The target is a bacterial PIG-L family deacetylase.

Target sequence: MSLTKIALKIAAPAPKIEDFERFLFIGPHPDDIEIGAGATAAKLAAAGKQVSFLICLDGRYGMENAPAGMTSEQLIGVRKEEAIASALALGVERVTFLDFCDGGFYEVGALRDAMAKAVGESGAQVIFAPDPDCASECHTDHLNVGRIAKELAFFAPFDDIMARRGAKSAPVEAIALYMTARPNRFVKTAGYLERQLAALFDCHQSQFPRGCAAGKSIELYLKLRAADFGLRTLSRSAEGFRVLGRTQMHCLPEAGL

Starting nanobody, numbered sequentially along the chain: QVQLVESGGGVVQTGDSLMLSCTVSGHISNALAMGWFRQTPRKQREFVAAIFRYRDFTIYGNSVKGRFTVSRDNAKNMVYLRMNSLKPEDTAVYFCAVMLSGTFGARSSDAYTYWGQGTQVTVSS

In silico complex, binder last:
Amino acid sequence: MSLTKIALKIAAPAPKIEDFERFLFIGPHPDDIEIGAGATAAKLAAAGKQVSFLICLDGRYGMENAPAGMTSEQLIGVRKEEAIASALALGVERVTFLDFCDGGFYEVGALRDAMAKAVGESGAQVIFAPDPDCASECHTDHLNVGRIAKELAFFAPFDDIMARRGAKSAPVEAIALYMTARPNRFVKTAGYLERQLAALFDCHQSQFPRGCAAGKSIELYLKLRAADFGLRTLSRSAEGFRVLGRTQMHCLPEAGL
Amino acid sequence: QVQLVESGGGVVQTGDSLMLSCTVSGHISNALAMGWFRQTPRKQREFVAAIFRYRDFTIYGNSVKGRFTVSRDNAKNMVYLRMNSLKPEDTAVYFCAVMLSGTFGARSSDAYTYWGQGTQVTVSS
């Protein structure tokens, strides 16, 4: 670790997520927020914070475990209802759907402008989004949403730039990237992991029907991740994030290490 | 053009039951949910109940949970609010509203796009 990196960690540390009041969790598809940050969302909501979800793509092609005979078009509505039920189980009472087509069938500029509008309306101080720099991530929607979210986290306070995107500004102070290989902040989630798992598996049944292999694998993975991060924070469970505050978002290479 | 018309309001006694109806005229291809709100003078609209179009998932305001039931009849384009065990504090103008598929915010009136003109419910002591 360079001397510059050490000095930055002391003089300008990444912000602590729980110090803020208004949060927007951005997911590419229904269920992605719950997988990446669901325990944190539940904890913040239980603490009386303003928590809202933005779900960018409709997830219509998540057909592998969908009920027999269901079309991709019918799945759109089912997954919205599942996402709403799941958000409510986590204590989150506002969910915005942008309704872009799952699988990258959209103009990226249109997605960016719609996301900008939602960020502006949210008034968020912290944005959660999937880490677009995760080397193993191959899904174009996760990469696009993560890249746009990083851009918007930086630009959200700039009235004129947001206005060119048709949006209000928002006082964003930090972005917290989930599904990251390089977490620098952790949220202790004891008591909230169980809520995360329940929201995911009780509500998103078109994706994780009872007893399915995919659901068992994801459940094991989330429990192992929570335990691993818990050990790093001397707790039973935690979620990890890559957090960038305003100082770290621009022209500071050591913040990216 | 979408219009919502509430009916079934009136004056009842404490402990009575009442059923409100909301008729939706016009076509709404992107509706997510139908909701009921209520308003007394000098207060903001209070969320009462909502029902979703896909699987009849329902949500209730804390003050009415267990006493009120929302339901719908898609063939008739109607939404109902059955109000049991009415109290004087339930006295209000009740509004039906439609939430389009863009933003869910069941408890927030700003998430609803189309509104009816309301029906008065008065609960006497």

All structures and binding outcomes here are computed predictions, not measurements.

The first mutant is p.Arg55Lys/p.Phe104Trp. In the binder, Arg55 forms a salt bridge with target Glu82, while Phe104 rests against target Ile84, Leu88, Glu93 and Val95 and pairs backbones with Val95. The changes are predicted to be severely damaging. No reliable pose emerges; lysine keeps the charge, so tryptophan's bulk is a plausible cause.

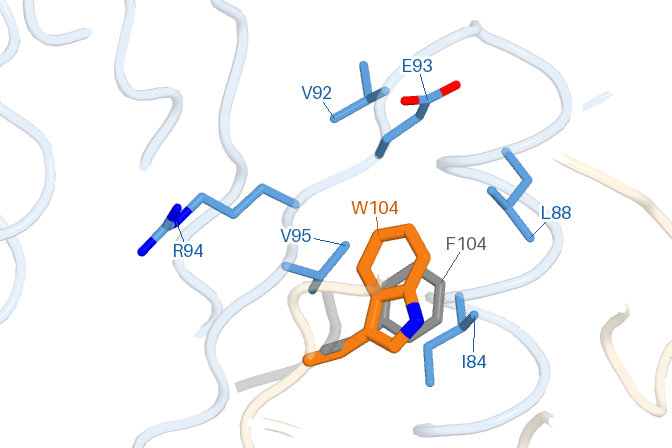
The p.Phe104Trp change near target Ile84, Leu88 and Val95, with the old side chain gray, the new one orange and target residues blue. The close-ups each come from a single predicted structure, whose polar contacts are dashed; the text goes by what most predictions agree on, which may be fewer bonds.

In p.Gly102Arg/p.Ser108Leu, the original glycine shares a backbone hydrogen bond with target Phe97, and the serine grazes target Arg94. This mutant is predicted to be highly damaging. The binder cannot be placed with confidence, perhaps because arginine crowds the backbone pairing.

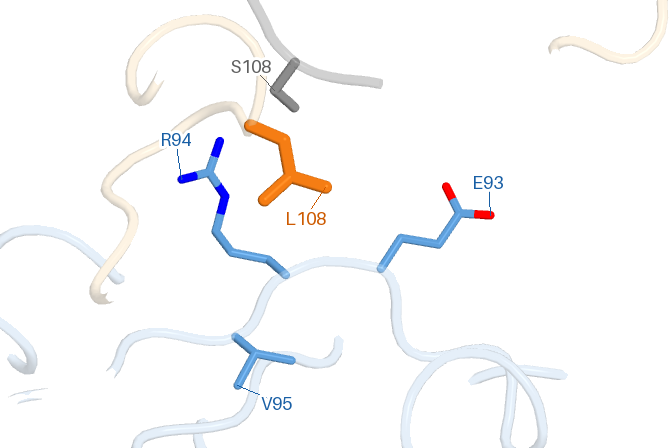
The p.Ser108Leu change, overlaid on the earlier pose, beside target Glu93, Arg94 and Val95.

Next, p.Phe52Tyr/p.Arg107Lys alters a CDR2 ring lying against target Glu81 and Ile84, and a CDR3 salt bridge to target Glu93. Though conservative, the pair is predicted to be very damaging. Without a dependable pose, the cost of burying tyrosine's hydroxyl is only a possible explanation.

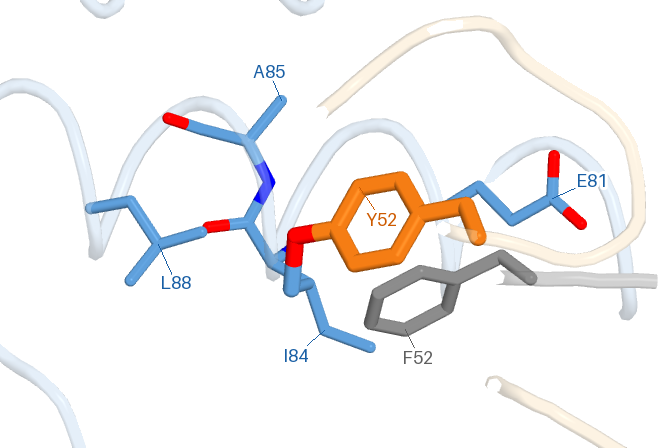
The p.Phe52Tyr change beside target Glu81, Ile84, Ala85 and Leu88.

The p.Leu32Trp/p.Asp110Tyr mutant replaces a CDR1 leucine touching target Ile84 and an aspartate paired with target Arg94. It is predicted to be severely damaging. The complex is too uncertain to read, but both added bulk and lost charge could contribute.

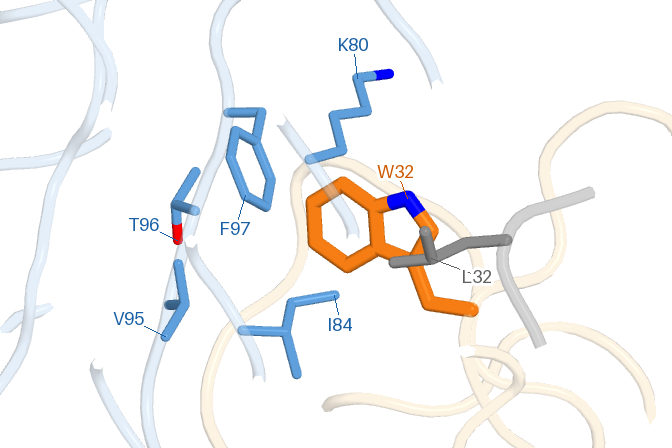
The p.Leu32Trp change near target Lys80, Ile84 and Phe97.

With p.Phe52Asp/p.Gly102Arg/p.Phe104Arg, the changes fall on both rings touching target Ile84 and on the glycine bonded to target Phe97. The combination is predicted to be strongly damaging. It yields no trustworthy pose, plausibly because charged groups make poor cover for a hydrophobic patch.

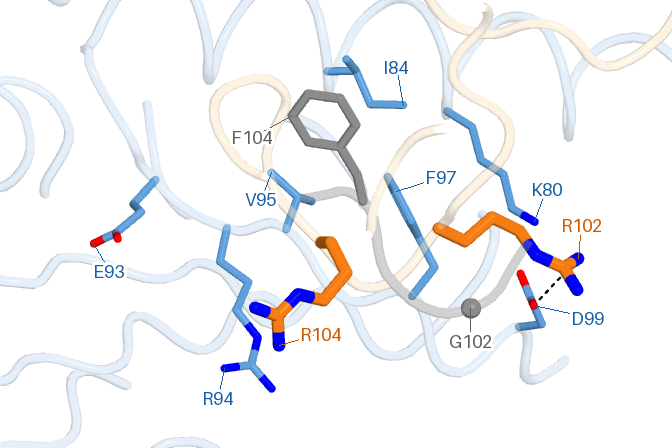
The p.Gly102Arg/p.Phe104Arg changes near target Lys80, Ile84, Val95 and Phe97.

In p.Tyr54Arg/p.Thr103Ile, the outgoing tyrosine lies against target Gly77 and Glu81, while the threonine touches target Arg94 and hydrogen-bonds to Thr96. The result is predicted to be highly damaging. The binder's placement is uncertain; isoleucine's lack of a hydroxyl for bonding to the target strand may matter.

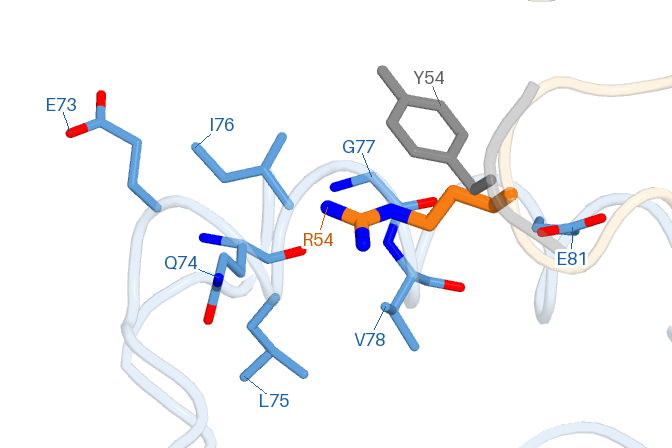
The p.Tyr54Arg change, overlaid on the earlier pose, near target Gly77, Val78 and Glu81.

The p.Phe104Tyr/p.Ser108Leu mutant changes the ring covering target Ile84 and Leu88 and the serine at the edge of target Arg94. It is predicted to be damaging. The pose shifts: binder Tyr104 moves to target Lys80 and Phe97, while binder Leu108 takes over the vacated patch and pairs backbones with target Glu93. Binder Ser101 and Gly102 lose their hydrogen bonds, which the new packing apparently does not repay.

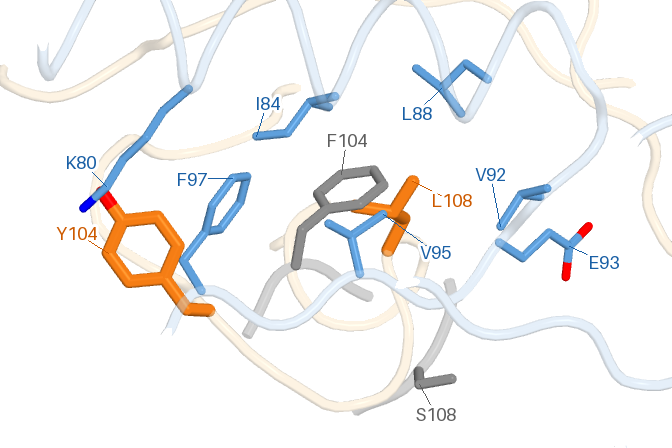
The p.Phe104Tyr/p.Ser108Leu changes among target Lys80, Ile84, Leu88 and Phe97.

Next, p.Arg55Asn/p.Ile59Glu/p.Arg107Tyr replaces the arginines paired with target Glu82 and Glu93, and an isoleucine against target Leu88. Together these are predicted to be damaging. Binder Asn55 makes a backbone hydrogen bond to target Glu81, and binder Glu59 and Tyr107 touch target Leu88 and Glu93 respectively. Losing the salt bridges and putting a carboxylate beside leucine are likely costs.

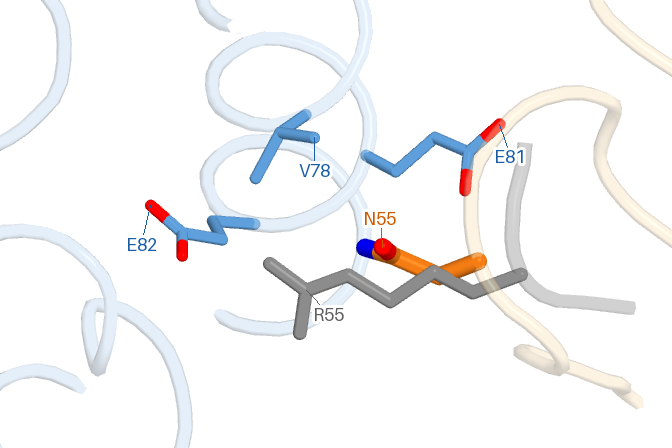
The p.Arg55Asn change beside target Val78, Glu81 and Glu82.

In p.Tyr54Met/p.Arg107Glu, the tyrosine starts against target Gly77 and Glu81, and the arginine bridges to target Glu93. The mutant is predicted to be damaging. Methionine keeps the packing and adds a backbone hydrogen bond to target Glu81, but binder Arg55 loses its salt bridge. Binder Glu107 sits close to target Glu93, suggesting repulsion.

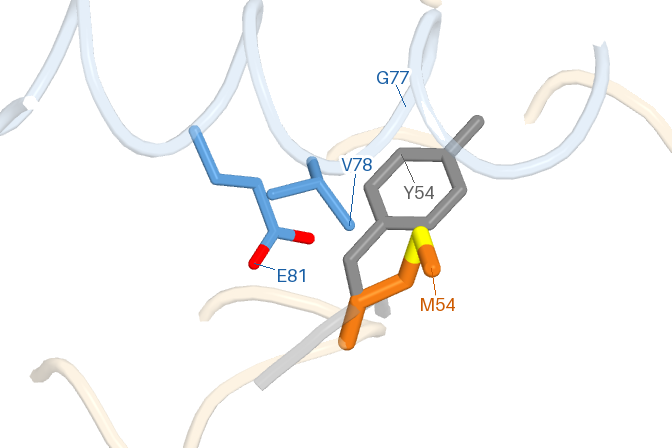
The p.Tyr54Met change beside target Gly77, Val78 and Glu81.

The p.Tyr54Arg/p.Gly105Asp/p.Ser109Arg mutant changes that same tyrosine, a glycine skimming target Glu93 and a serine with no stable contact. It is predicted to be advantageous and replaces the starting design as the running best. Binder Arg54 retains the packing and adds a salt bridge and a backbone hydrogen bond to target Glu81. Binder Asp105 bridges to target Arg94, while binder Arg109 finds no steady partner. The new charge pairs probably outweigh the losses, which include binder Arg55's bridge to target Glu82. This also casts suspicion on p.Thr103Ile in the earlier mutant containing p.Tyr54Arg.

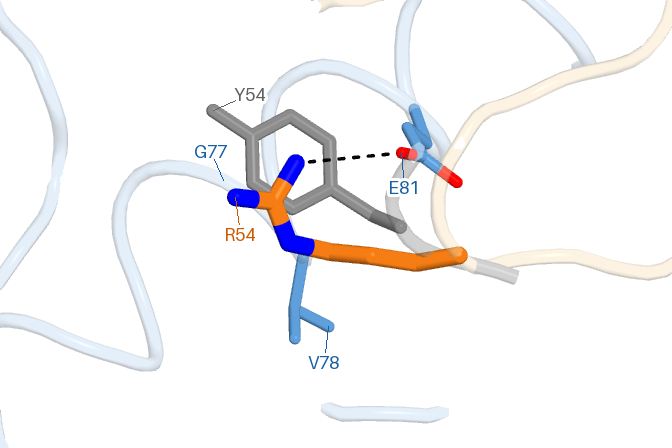
The p.Tyr54Arg change beside target Gly77, Val78 and Glu81.

On this background, p.Leu32Tyr/p.Asp105Ser replaces a leucine now touching target Lys80 and Ile84, and the aspartate paired with target Arg94. It is predicted to be severely damaging. No convincing pose remains; the missing charge, the larger ring or both may be responsible.

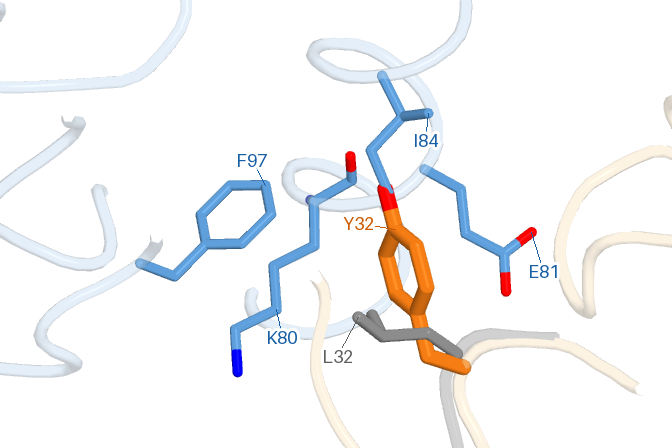
The p.Leu32Tyr change, overlaid on the earlier pose, near target Lys80, Ile84 and Phe97.

The p.Leu32Phe/p.Gly102Glu mutant changes the same leucine and the glycine bonded to target Phe97. This pair is predicted to be damaging. Both new residues keep the old contacts, but binder Phe52 and Arg54 lose some of theirs at target Gly77 and Glu81. The extra volume may ease CDR2 away from that helix.

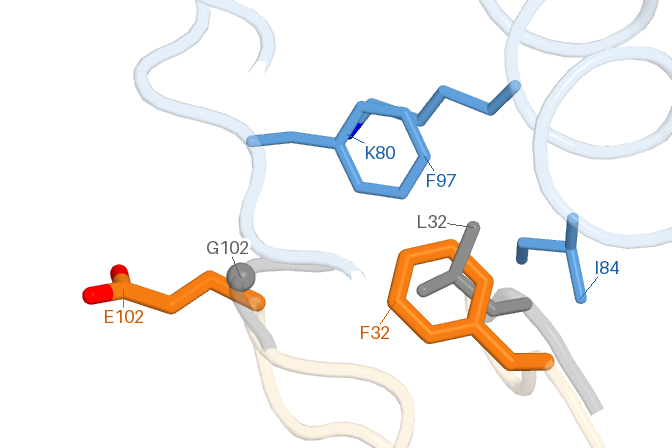
The p.Leu32Phe/p.Gly102Glu changes near target Lys80, Ile84 and Phe97.

In p.Leu32Gln/p.Phe52Leu, the leucine on target Lys80 and Ile84 changes along with the ring on target Glu81, Ile84 and Ala85. The mutant is predicted to be strongly advantageous and becomes the running best. Both new residues touch target Ile84, and Leu52 also reaches target Glu81. Binder Arg53 gains a backbone hydrogen bond to that glutamate, and binder Phe57 regains target Ala85, though Ser101 loses a bond to target Asp99. A smaller residue 52 may let CDR2 settle better, but neither change is tested alone.

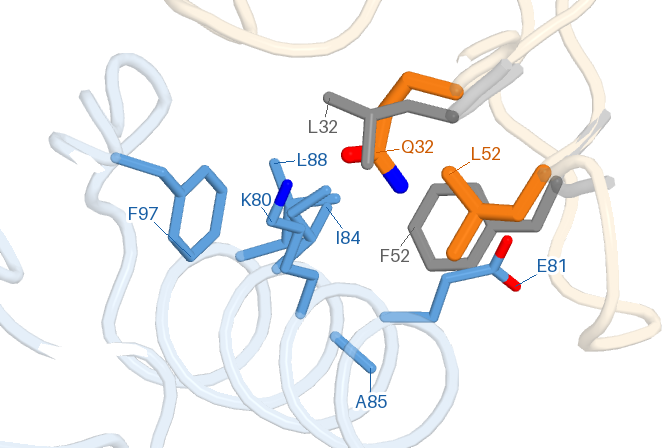
The p.Leu32Gln/p.Phe52Leu changes near target Lys80, Glu81, Ile84 and Ala85.

Next, p.Gly102Tyr/p.Phe104Ile alters the residues pairing backbones with target Phe97 and Val95, including the ring over target Ile84 and Leu88. It is predicted to be very damaging. No pose is reliable, possibly because a bulky residue 102 and a branched residue 104 disturb the strand pairing.

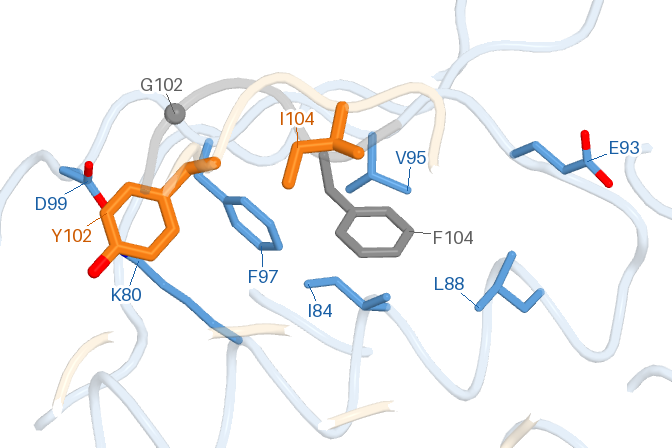
The p.Gly102Tyr/p.Phe104Ile changes near target Ile84, Leu88, Val95 and Phe97.

The p.Phe57Val/p.Ala111Val mutant replaces a ring against target Ala85 and Leu88, and an alanine without lasting contact. It is predicted to be advantageous, and both changes join the running best. Binder Val57 only brushes the ring's former partners, and binder Val111 just reaches target Arg94, against which binder Asp105 now also packs. These light contacts do not clearly explain the gain.

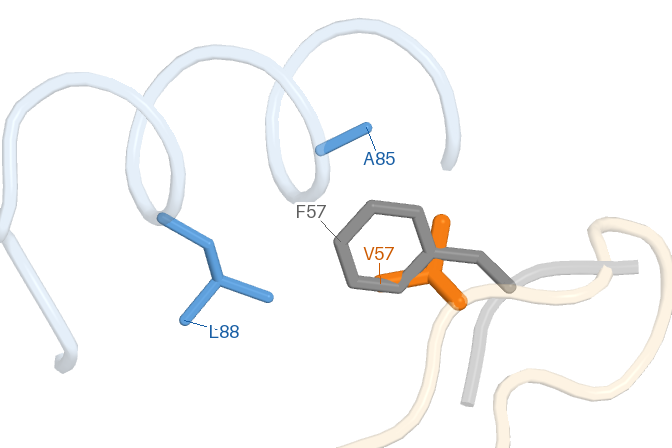
The p.Phe57Val change beside target Ala85 and Leu88.

In p.Ser101Ile/p.Gly102Ile, the serine hydrogen-bonds to target Lys80 and the glycine to the backbone of target Phe97. The pair is predicted to be severely damaging. Binder Ile102 preserves the backbone bond, but Ile101 merely leans on the lysine, and binder Arg53 loses its bond to target Glu81. Lost polar contacts and crowding are plausible causes.

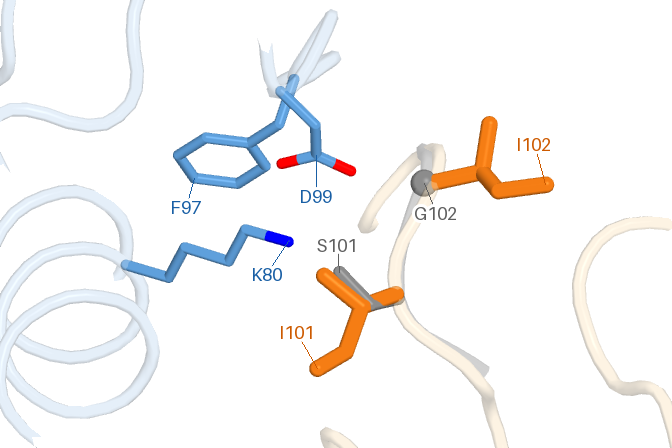
The p.Ser101Ile/p.Gly102Ile changes near target Lys80, Phe97 and Asp99.

The best design overall carries p.Leu32Gln/p.Phe52Leu/p.Tyr54Arg/p.Phe57Val/p.Gly105Asp/p.Ser109Arg/p.Ala111Val. This set is predicted to be strongly advantageous relative to the start, with a confidently modelled interface.

Final sequence: QVQLVESGGGVVQTGDSLMLSCTVSGHISNAQAMGWFRQTPRKQREFVAAILRRRDVTIYGNSVKGRFTVSRDNAKNMVYLRMNSLKPEDTAVYFCAVMLSGTFDARSRDVYTYWGQGTQVTVSS

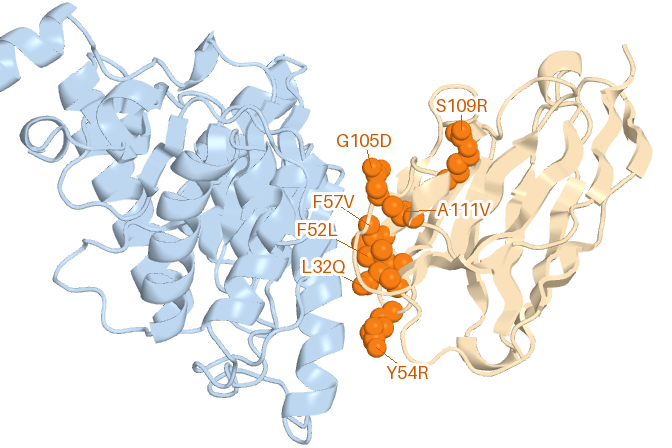
The final complex, with the target pale blue, the binder pale orange and side chains that differ from the start as orange spheres.

The predictions favor a binder that holds the target's Gly77 to Leu88 helix with CDR2 and its Arg94 to Phe97 strand with CDR3. In CDR3, they favor hydrogen-bonding Ser101 and Thr103, a minimal Gly102, and Phe104 covering target Ile84 and Leu88. Around this core they favor complementary charges: binder Arg54 for target Glu81, binder Asp105 for target Arg94 and binder Arg107 for target Glu93. Along the helix, modestly sized binder residues such as Gln32, Leu52 and Val57 fare best, with Ile59 kept hydrophobic.

The predictions disfavor aromatics at binder position 32, acids at 59 or 107, and replacements anywhere from 101 to 104. Every mutant combines changes, so these preferences for individual positions remain inferences.